# Mutating an antibody Fv against acyl carrier protein

The target was acyl carrier protein, a small helical protein that carries growing acyl chains between biosynthetic enzymes. The site combined hydrophobic helical surface with several acidic side chains and a neighbouring loop.

Target sequence: MEITAPDVVDAIGSVMDELSHMQPDDAFADLDIDSLTLVEAAVILSNKFGVRVDEFELADAGNAHAAAAMLTNRLAPRNAS

Starting antibody Fv: VH: QVQLQESGPGLVKPSETLSLTCTVSGFSLSGIAWHWVRQAPGKGLEWLGVIYASGITVYNTPFTSRLTISVDTSKNQFSLKLSSVTAADTAVYYCARSDNMALEHWGQGTLVTVSS VL: EIVLTQSPDFQSVTPKEKVTITCRASQSVINRLHWYQQKPDQSPKLLIKHTYDLESGIPSRFSGSGSGTDFTLTINSLEAEDAATYYCQQSLGGLSTFGQGTKLEIK

A model of the two together, with the target as the first chain:
């Protein structure tokens, strides 16, 4: 529950120039992203946040808000301090 | 036509770094992913890792601490460095290109032997 | 890590017969499963991508099927030149693995 939509946008946009203008609410489908680009984005998020995400899961999330929620959920459980 | 050619030393001493370069001709690097795969004598294919057009890399888990893949777009080349090699790293090393995650184009492979 | 297990490891086959090779993934790879042919002393050659898309220049006797965890490569009328080792490869999420290989020999 530490990953936000801006975190997702920043992680992808800082590496992929073609997505540097992406906004948290932009639907991925509206950005005209090809399948290799979506794989790259999934790799970037997986590496940055230390969780596994594939291109189908990212596409199903649909935008950075939903992707952040998905990633936060996968950081799972720890219980805190 | 896309062509890939591996180059580098055929013999590397244990504990040293294996260094290979793949030179690409007949195609632009943009929108493409570049892989290294190896095959020990008499064994199957082992995927080592990939570098994407964005510069992001993914390495197969056993190699995350020893493997570096990099690209030099000005020379249309990408490279492999594998540190702290042992005899287990003796293999034919292939570079390969993917447009859509399958490995459509392969180099001819180069044998690297790790021996004293 | 997604492990791909091929069956059989080795098969002696007769020309003109139908041959099937299977690849089982330890977890779903959806359709991100690809097939390669490797002849002795040669680089691997892509046959089929994304489960069933035949690569340009590959004979139509080769076909692929399956989804999720269970995949099959079929050679519908084996030719002598098809004697080779065959590998499956998965690519889901940008992290890849190969199966251990299946060697076909002609009787």
């Amino acid at each position: 529950m530490e990953i936000t939509a801006p975190d997702v946008v920043d992680a992808i946009g800082s590496v992929m120039d073609e997505l540097s203008h992406m906004q948290p609410d932009d639907a991925f489908a509206d950005l005209d992203i090809d399948s290799l680009t979506l794989v790259e984005a999934a790799v970037i998020l997986s590496n940055k946040f230390g969780v596994r995400v594939d291109e189908f899961e990212l596409a199903d999330a649909g935008n950075a808000h939903a992707a952040a929620a998905m990633l936060t959920n996968r950081l799972a459980p720890r219980n805190a301090s | 036509q896309v062509q890939l050619q591996e180059s580098g030393p055929g013999l590397v001493k244990p504990s040293e770094t294996l260094s290979l370069t793949c030179t690409v001709s007949g195609f632009s690097l943009s929108g493409i992913a570049w892989h290294w795969v190896r095959q020990a004598p008499g064994k199957g294919l082992e995927w080592l890792g990939v570098i994407y057009a964005s510069g992001i890399t993914v390495y197969n888990t056993p190699f995350t601490s020893r493997l570096t893949i990099s690209v030099d777009t000005s020379k249309n080349q990408f490279s492999l460095k594998l540190s702290s090699v042992t005899a287990a790293d003796t293999a034919v090393y292939y570079c390969a290109r993917s447009d859509n995650m399958a490995l459509e184009h392969w180099g001819q492979g180069t044998l690297v032997t790790v021996s004293s | 890590e997604i492990v791909l297990t091929q069956s059989p490891d080795f098969q002696s086959v007769t020309p003109k017969e139908k041959v099937t090779i299977t690849c089982r993934a330890s977890q779903s790879v959806i359709n991100r499963l690809h097939w390669y042919q490797q002849k002795p002393d040669q680089s691997p050659k892509l046959l089929i991508k994304h489960t069933y898309d035949l690569e340009s220049g590959i004979p139509s006797r080769f076909s692929g099927s399956g989804s999720g965890t269970d995949f099959t490569l079929t050679i519908n009328s084996l030719e002598a030149e098809d004697a080779a080792t065959y590998y499956c490869q998965q690519s889901l999420g940008g992290l890849s693995t190969f199966g251990q290989g299946t060697k076909l020999e002609i009787k």

Every structure and outcome here was computed, and no binding was measured. Antibody residues carry H: for the heavy chain or L: for the light chain, while target residues have no prefix. Numbering runs sequentially along each chain. Each step mutated the template, meaning the best design up to that point.

In the starting model, the heavy chain covered the helical patch. H:Y52 lay against L36, V39, E40 and V43, supported by H:I56, H:V58 and H:M101, while H:T57 made a backbone hydrogen bond to N47. The light chain held the stretch from R52 to F56.

## Step 1: H:G31Y

H:G31Y was predicted to impair binding severely. The glycine, in CDR-H1, had only grazed L36, and the tyrosine variant could not be placed reliably on the target. The position may lack room for a ring, or the loop may need glycine's flexibility.

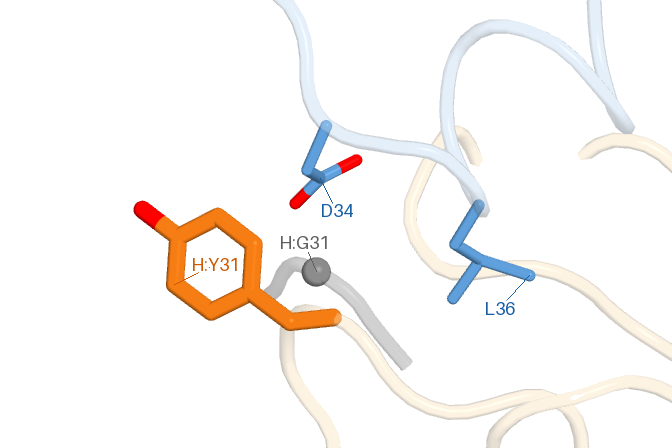
H:G31Y beside target D34 and L36, with the old side chain in gray, the new one in orange and target residues in blue. In every panel, a dashed line is a polar contact in that particular model; the text follows the consensus of the predictions, so the two can differ.

## Step 2: H:G31V and L:L92H

Together, H:G31V and L:L92H caused a large drop in predicted binding. L:L92, in CDR-L3, had rested against D54 and F56 and made a backbone hydrogen bond to R52. With no dependable model of the variant, either a more polar neighbour for F56 or the loss of glycine near L36 could have been responsible.

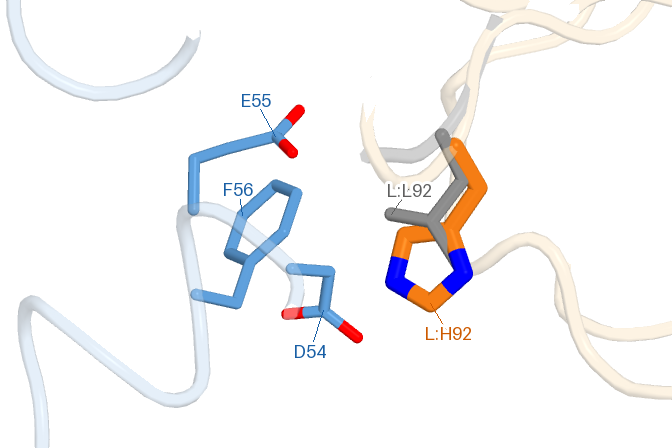
L:L92H overlaid on the template's pose, with target D54, E55 and F56.

## Step 3: H:I56A and L:R32N

The pair H:I56A and L:R32N was predicted to impair binding greatly. H:I56 in CDR-H2 had covered V43 and I44, while L:R32 in CDR-L1 had leaned on E55 and F56 and formed a salt bridge with E55. The variant's placement was uncertain, but it had given up both hydrophobic surface and a complementary charge.

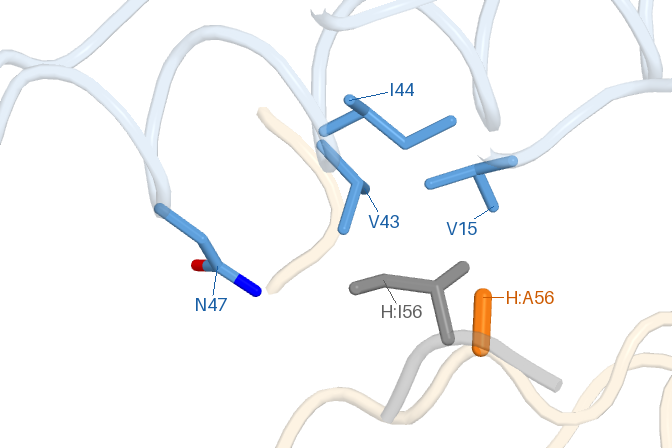
H:I56A overlaid on the template's pose, with target V15, V43, I44 and N47.

## Step 4: L:G93R

Predicted binding fell sharply with L:G93R. This CDR-L3 glycine had made backbone hydrogen bonds to R52 and E55, and no convincing complex emerged with arginine. Such a close backbone approach probably left little space for a side chain.

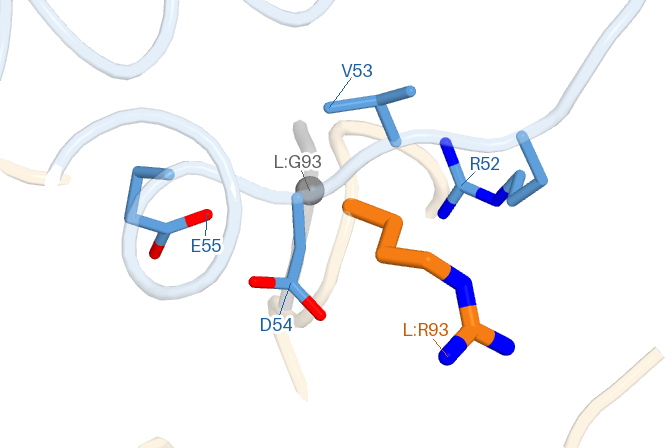
L:G93R overlaid on the template's pose, with target R52 through E55.

## Step 5: L:I30L

L:I30L was predicted to impair binding badly. The CDR-L1 isoleucine had sat against F56, whereas the leucine variant had no trustworthy placement. Leucine is equally large but branches farther from the backbone, so shape may have mattered more than hydrophobicity alone.

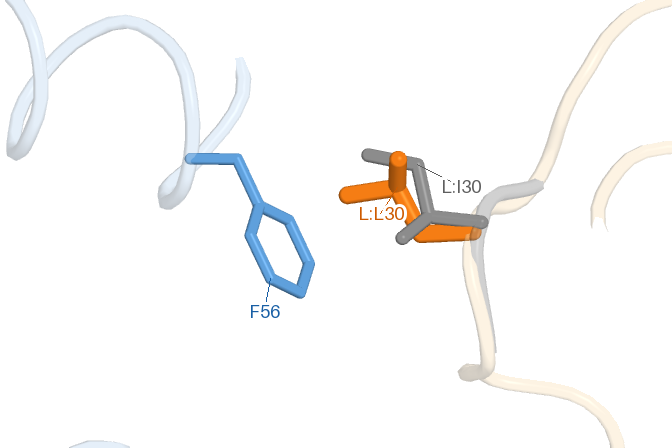
L:I30L overlaid on the template's pose, with target F56.

## Step 6: L:L92Y and L:G93E

Combining L:L92Y with L:G93E strongly impaired predicted binding. The original residues had together held R52, D54, E55 and F56, and their replacements could not be positioned with confidence. Added bulk was one plausible cause, and a negative charge near D54 and E55 was another.

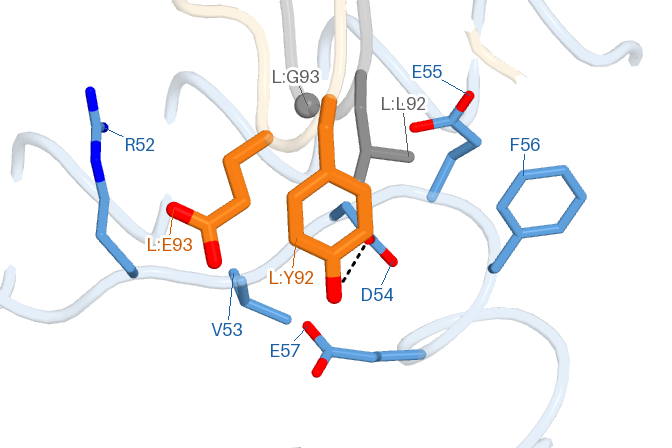
L:L92Y and L:G93E with target R52 through E57.

## Step 7: H:Y52V and L:G93D

A large loss of binding was predicted for H:Y52V with L:G93D. The model offered no reliable new contacts. Valine was unlikely to span the four target residues reached by the CDR-H2 tyrosine, and aspartate may have disturbed the backbone bonds to R52 and E55.

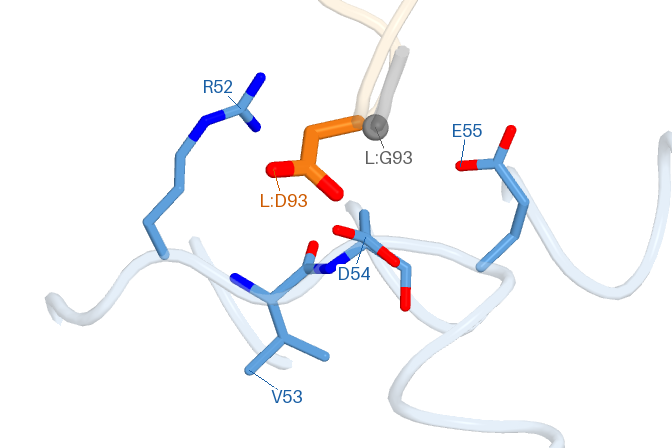
L:G93D overlaid on the template's pose, with target R52 through E55.

## Step 8: H:I32R and L:G93N

H:I32R plus L:G93N was predicted to impair binding severely. H:I32 in CDR-H1 had merely brushed L36, and the variant's arrangement was unresolved. Step 4 made the loss of the hydrogen-bonding glycine the likelier cause, although this pair could not establish that.

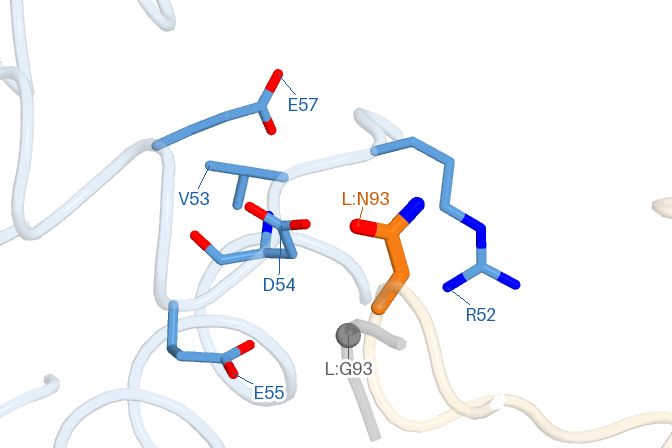
L:G93N with target R52, V53, D54, E55 and E57.

## Step 9: H:A53V and L:G94Y

With H:A53V and L:G94Y, predicted binding was far weaker, so the starting design remained the template. H:A53 in CDR-H2 had lightly touched E40, and L:G94 in CDR-L3 had skimmed V39, V43 and E55. No credible complex was obtained, perhaps because one or both positions needed to stay small.

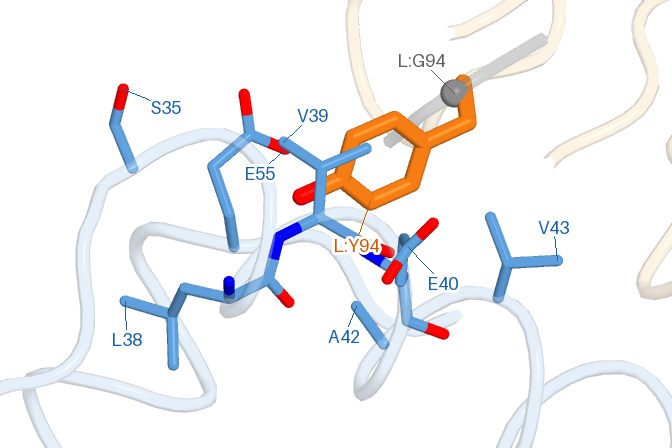
L:G94Y overlaid on the template's pose, with target residues including V39, V43 and E55.

## Step 10: H:N100D and L:I30V

H:N100D with L:I30V was predicted to improve binding, and both entered the template. In CDR-H3, H:N100 had lacked any consistent target contact, while the aspartate just reached S35. L:V30 kept the contact with F56 and, unlike the leucine of step 5, preserved isoleucine's branching next to the backbone. These modest changes did not clearly explain the gain, and neither mutation could be credited alone.

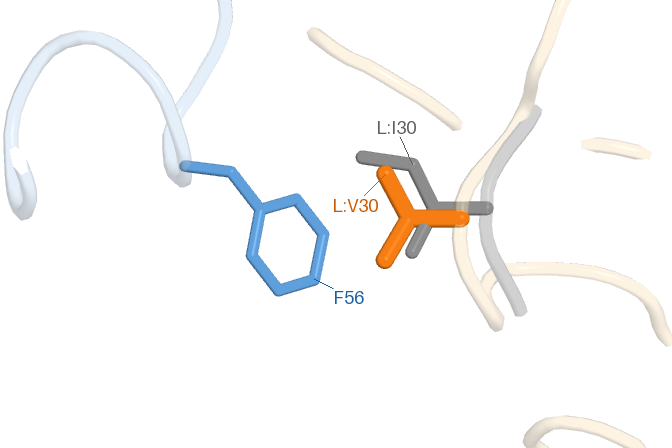
L:I30V with target F56.

## Step 11: L:L92V and L:G93N

Introducing L:L92V and L:G93N greatly impaired predicted binding. In the template, L:L92 had contacted D54 and F56, and L:G93 had kept both backbone bonds. The variant could not be placed reliably, consistent with a need for glycine, though the shorter valine may also have contributed.

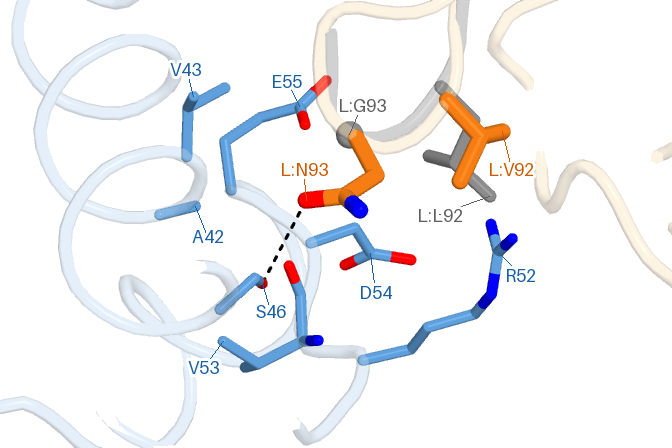
L:L92V and L:G93N with target residues including V43 and R52 through E55.

## Step 12: H:S98T and L:L95K

H:S98T and L:L95K were predicted to impair binding heavily. Both original contacts had been faint, H:S98 in CDR-H3 with L36 and L:L95 in CDR-L3 with R52. Lysine might have repelled R52, or threonine crowded its loop, but the variant's model was too uncertain to tell.

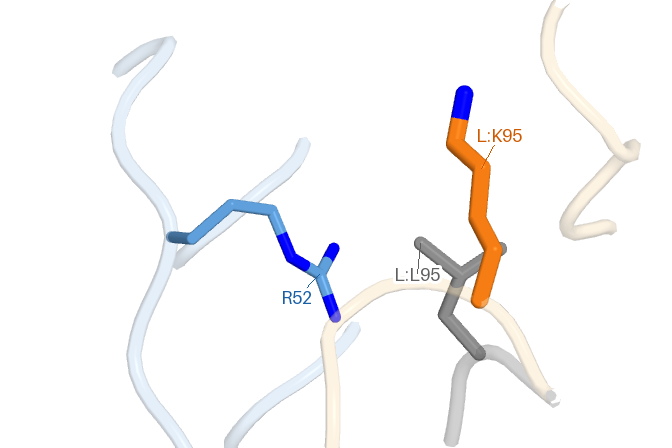
L:L95K overlaid on the template's pose, with target R52.

## Step 13: L:G93W

For L:G93W, the prediction was a steep loss of binding. Tryptophan lay against R52, V53 and D54, but glycine's backbone bonds disappeared. Although H:M101 gained contact with L36, H:I56 lost V43, and both L:V30 and L:L92 lost F56. The large ring apparently made its own contacts at the expense of the wider fit.

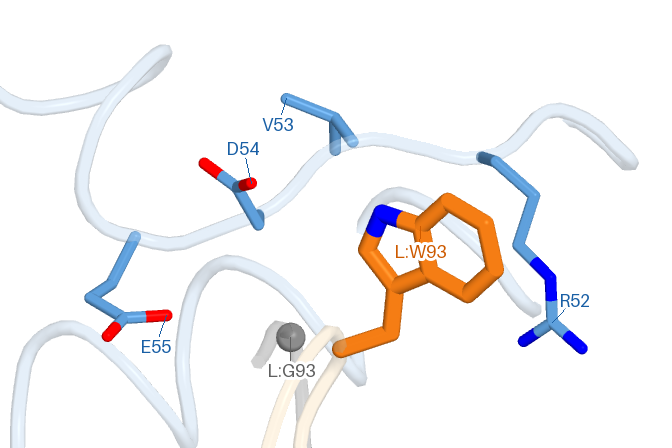
L:G93W with target R52 through E55.

## Step 14: H:Y52F

H:Y52F was predicted to improve binding and was carried forward. Phenylalanine retained the contacts with L36, V39, E40 and V43, and H:M101 now also reached L36. Removing the hydroxyl while keeping the ring, which the valine of step 7 lacked, probably suited this mostly hydrophobic surface.

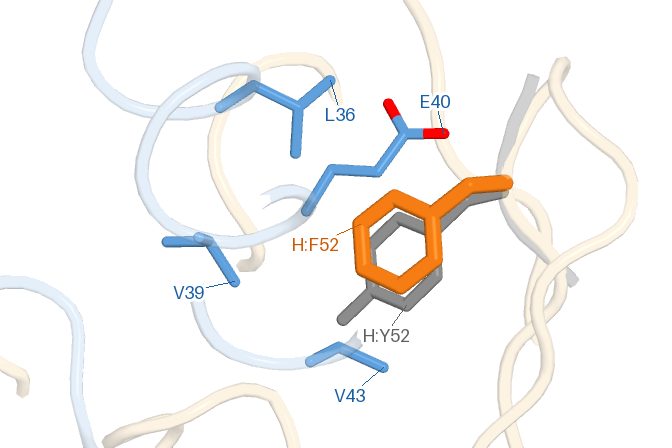
H:Y52F with target L36, V39, E40 and V43.

## Step 15: H:F52Y and L:L95Q

Pairing H:F52Y with L:L95Q impaired predicted binding, leaving the template unchanged. Tyrosine touched the same residues as phenylalanine, and glutamine engaged R52 more fully than leucine had, but H:M101 lost L36. This mirrored step 14 and pointed to the restored hydroxyl, while glutamine's own effect remained unknown.

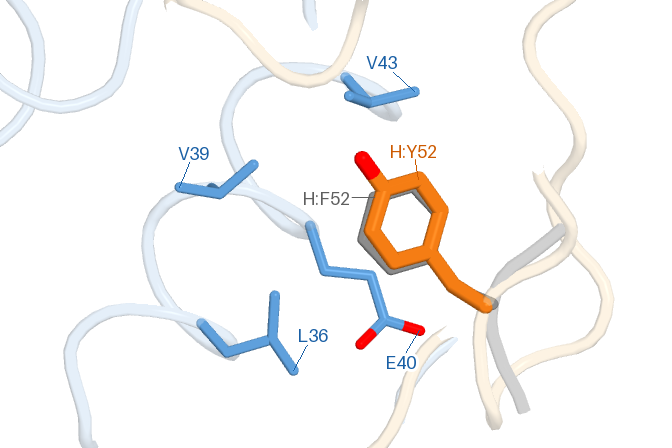
H:F52Y with target L36, V39, E40 and V43.

## Step 16: L:V30S and L:R32N

Binding was predicted to suffer greatly from L:V30S with L:R32N. Both new residues still touched F56, but a hydrogen bond replaced the salt bridge to E55. Small polar side chains probably made poorer partners for an aromatic ring and a carboxylate. L:R32N had also featured in step 3, again with a second mutation.

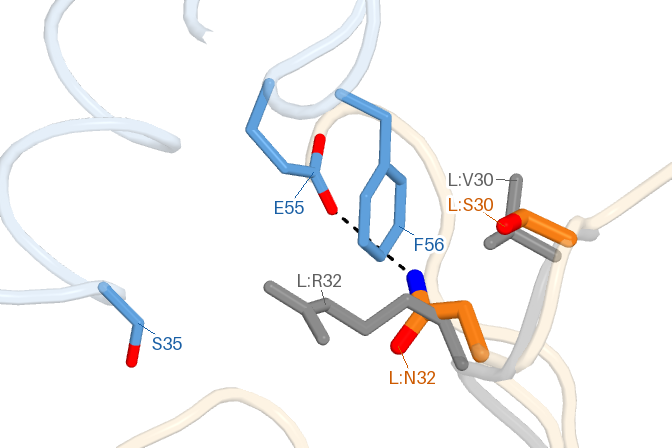
L:V30S and L:R32N with target S35, E55 and F56.

## Step 17: H:I32R and H:I56P

H:I32R together with H:I56P was predicted to improve binding, and both were kept. Arginine grazed L36 just as isoleucine had, while proline retained I44 and exchanged V43 for V15. Proline may have stiffened CDR-H2 in a useful shape, but neither mutation was tested alone. Arginine's acceptance here strengthened the suspicion that L:G93N had caused the loss in step 8.

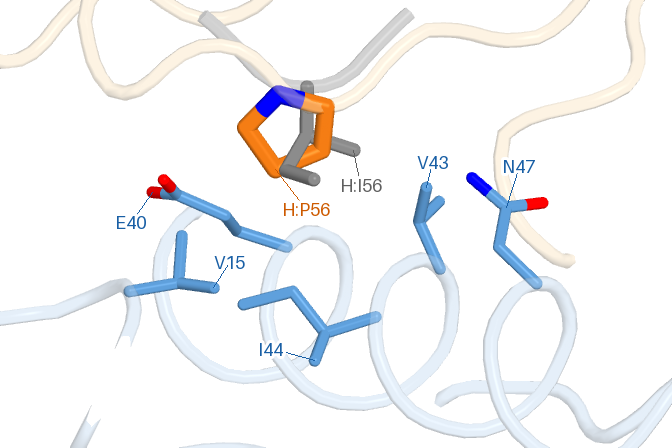
H:I56P with target V15, E40, V43, I44 and N47.

## The resulting design

The best design came from step 17 and carried H:I32R, H:Y52F, H:I56P, H:N100D and L:I30V. Its predicted binding was far better than that of the starting Fv, and its interface was modelled with confidence.

Final sequence: VH: QVQLQESGPGLVKPSETLSLTCTVSGFSLSGRAWHWVRQAPGKGLEWLGVIFASGPTVYNTPFTSRLTISVDTSKNQFSLKLSSVTAADTAVYYCARSDDMALEHWGQGTLVTVSS VL: EIVLTQSPDFQSVTPKEKVTITCRASQSVVNRLHWYQQKPDQSPKLLIKHTYDLESGIPSRFSGSGSGTDFTLTINSLEAEDAATYYCQQSLGGLSTFGQGTKLEIK

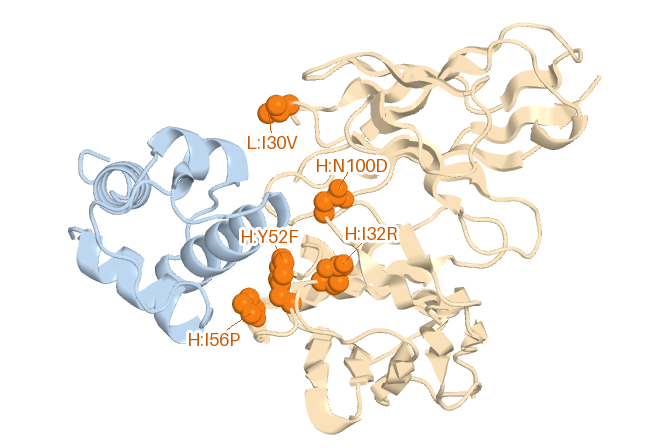
The whole final complex, with the target in pale blue, the binder in pale orange and side chains that differ from the start as orange spheres.

## What this target wants from a binder

On the helical patch, the predictions favored hydrophobic coverage. Phenylalanine at H:52 spanned L36, V39, E40 and V43, flanked by H:M101 on L36 and V39, H:V58 on V43, and H:P56 on V15 and I44. Hydrogen bonds from H:S54 to E40 and from H:T57 to N47 completed this side. H:P56 with H:R32, and H:D100 with L:V30, were supported only as pairs.

From R52 to F56, the predictions favored a beta-branched hydrophobic residue at L:30 and leucine at L:92 around F56, arginine at L:32 opposite E55, and leucine at L:95 beside R52. The clearest preference was glycine at L:93, which kept a backbone bond to E55. Every variant that replaced it was predicted to bind far worse.

The predictions also argued against tyrosine at H:31 and leucine at L:30. Less certainly, because the mutations came in pairs, they disfavored enlarging H:A53 or L:G94, placing lysine near R52, and giving up the salt bridge to E55.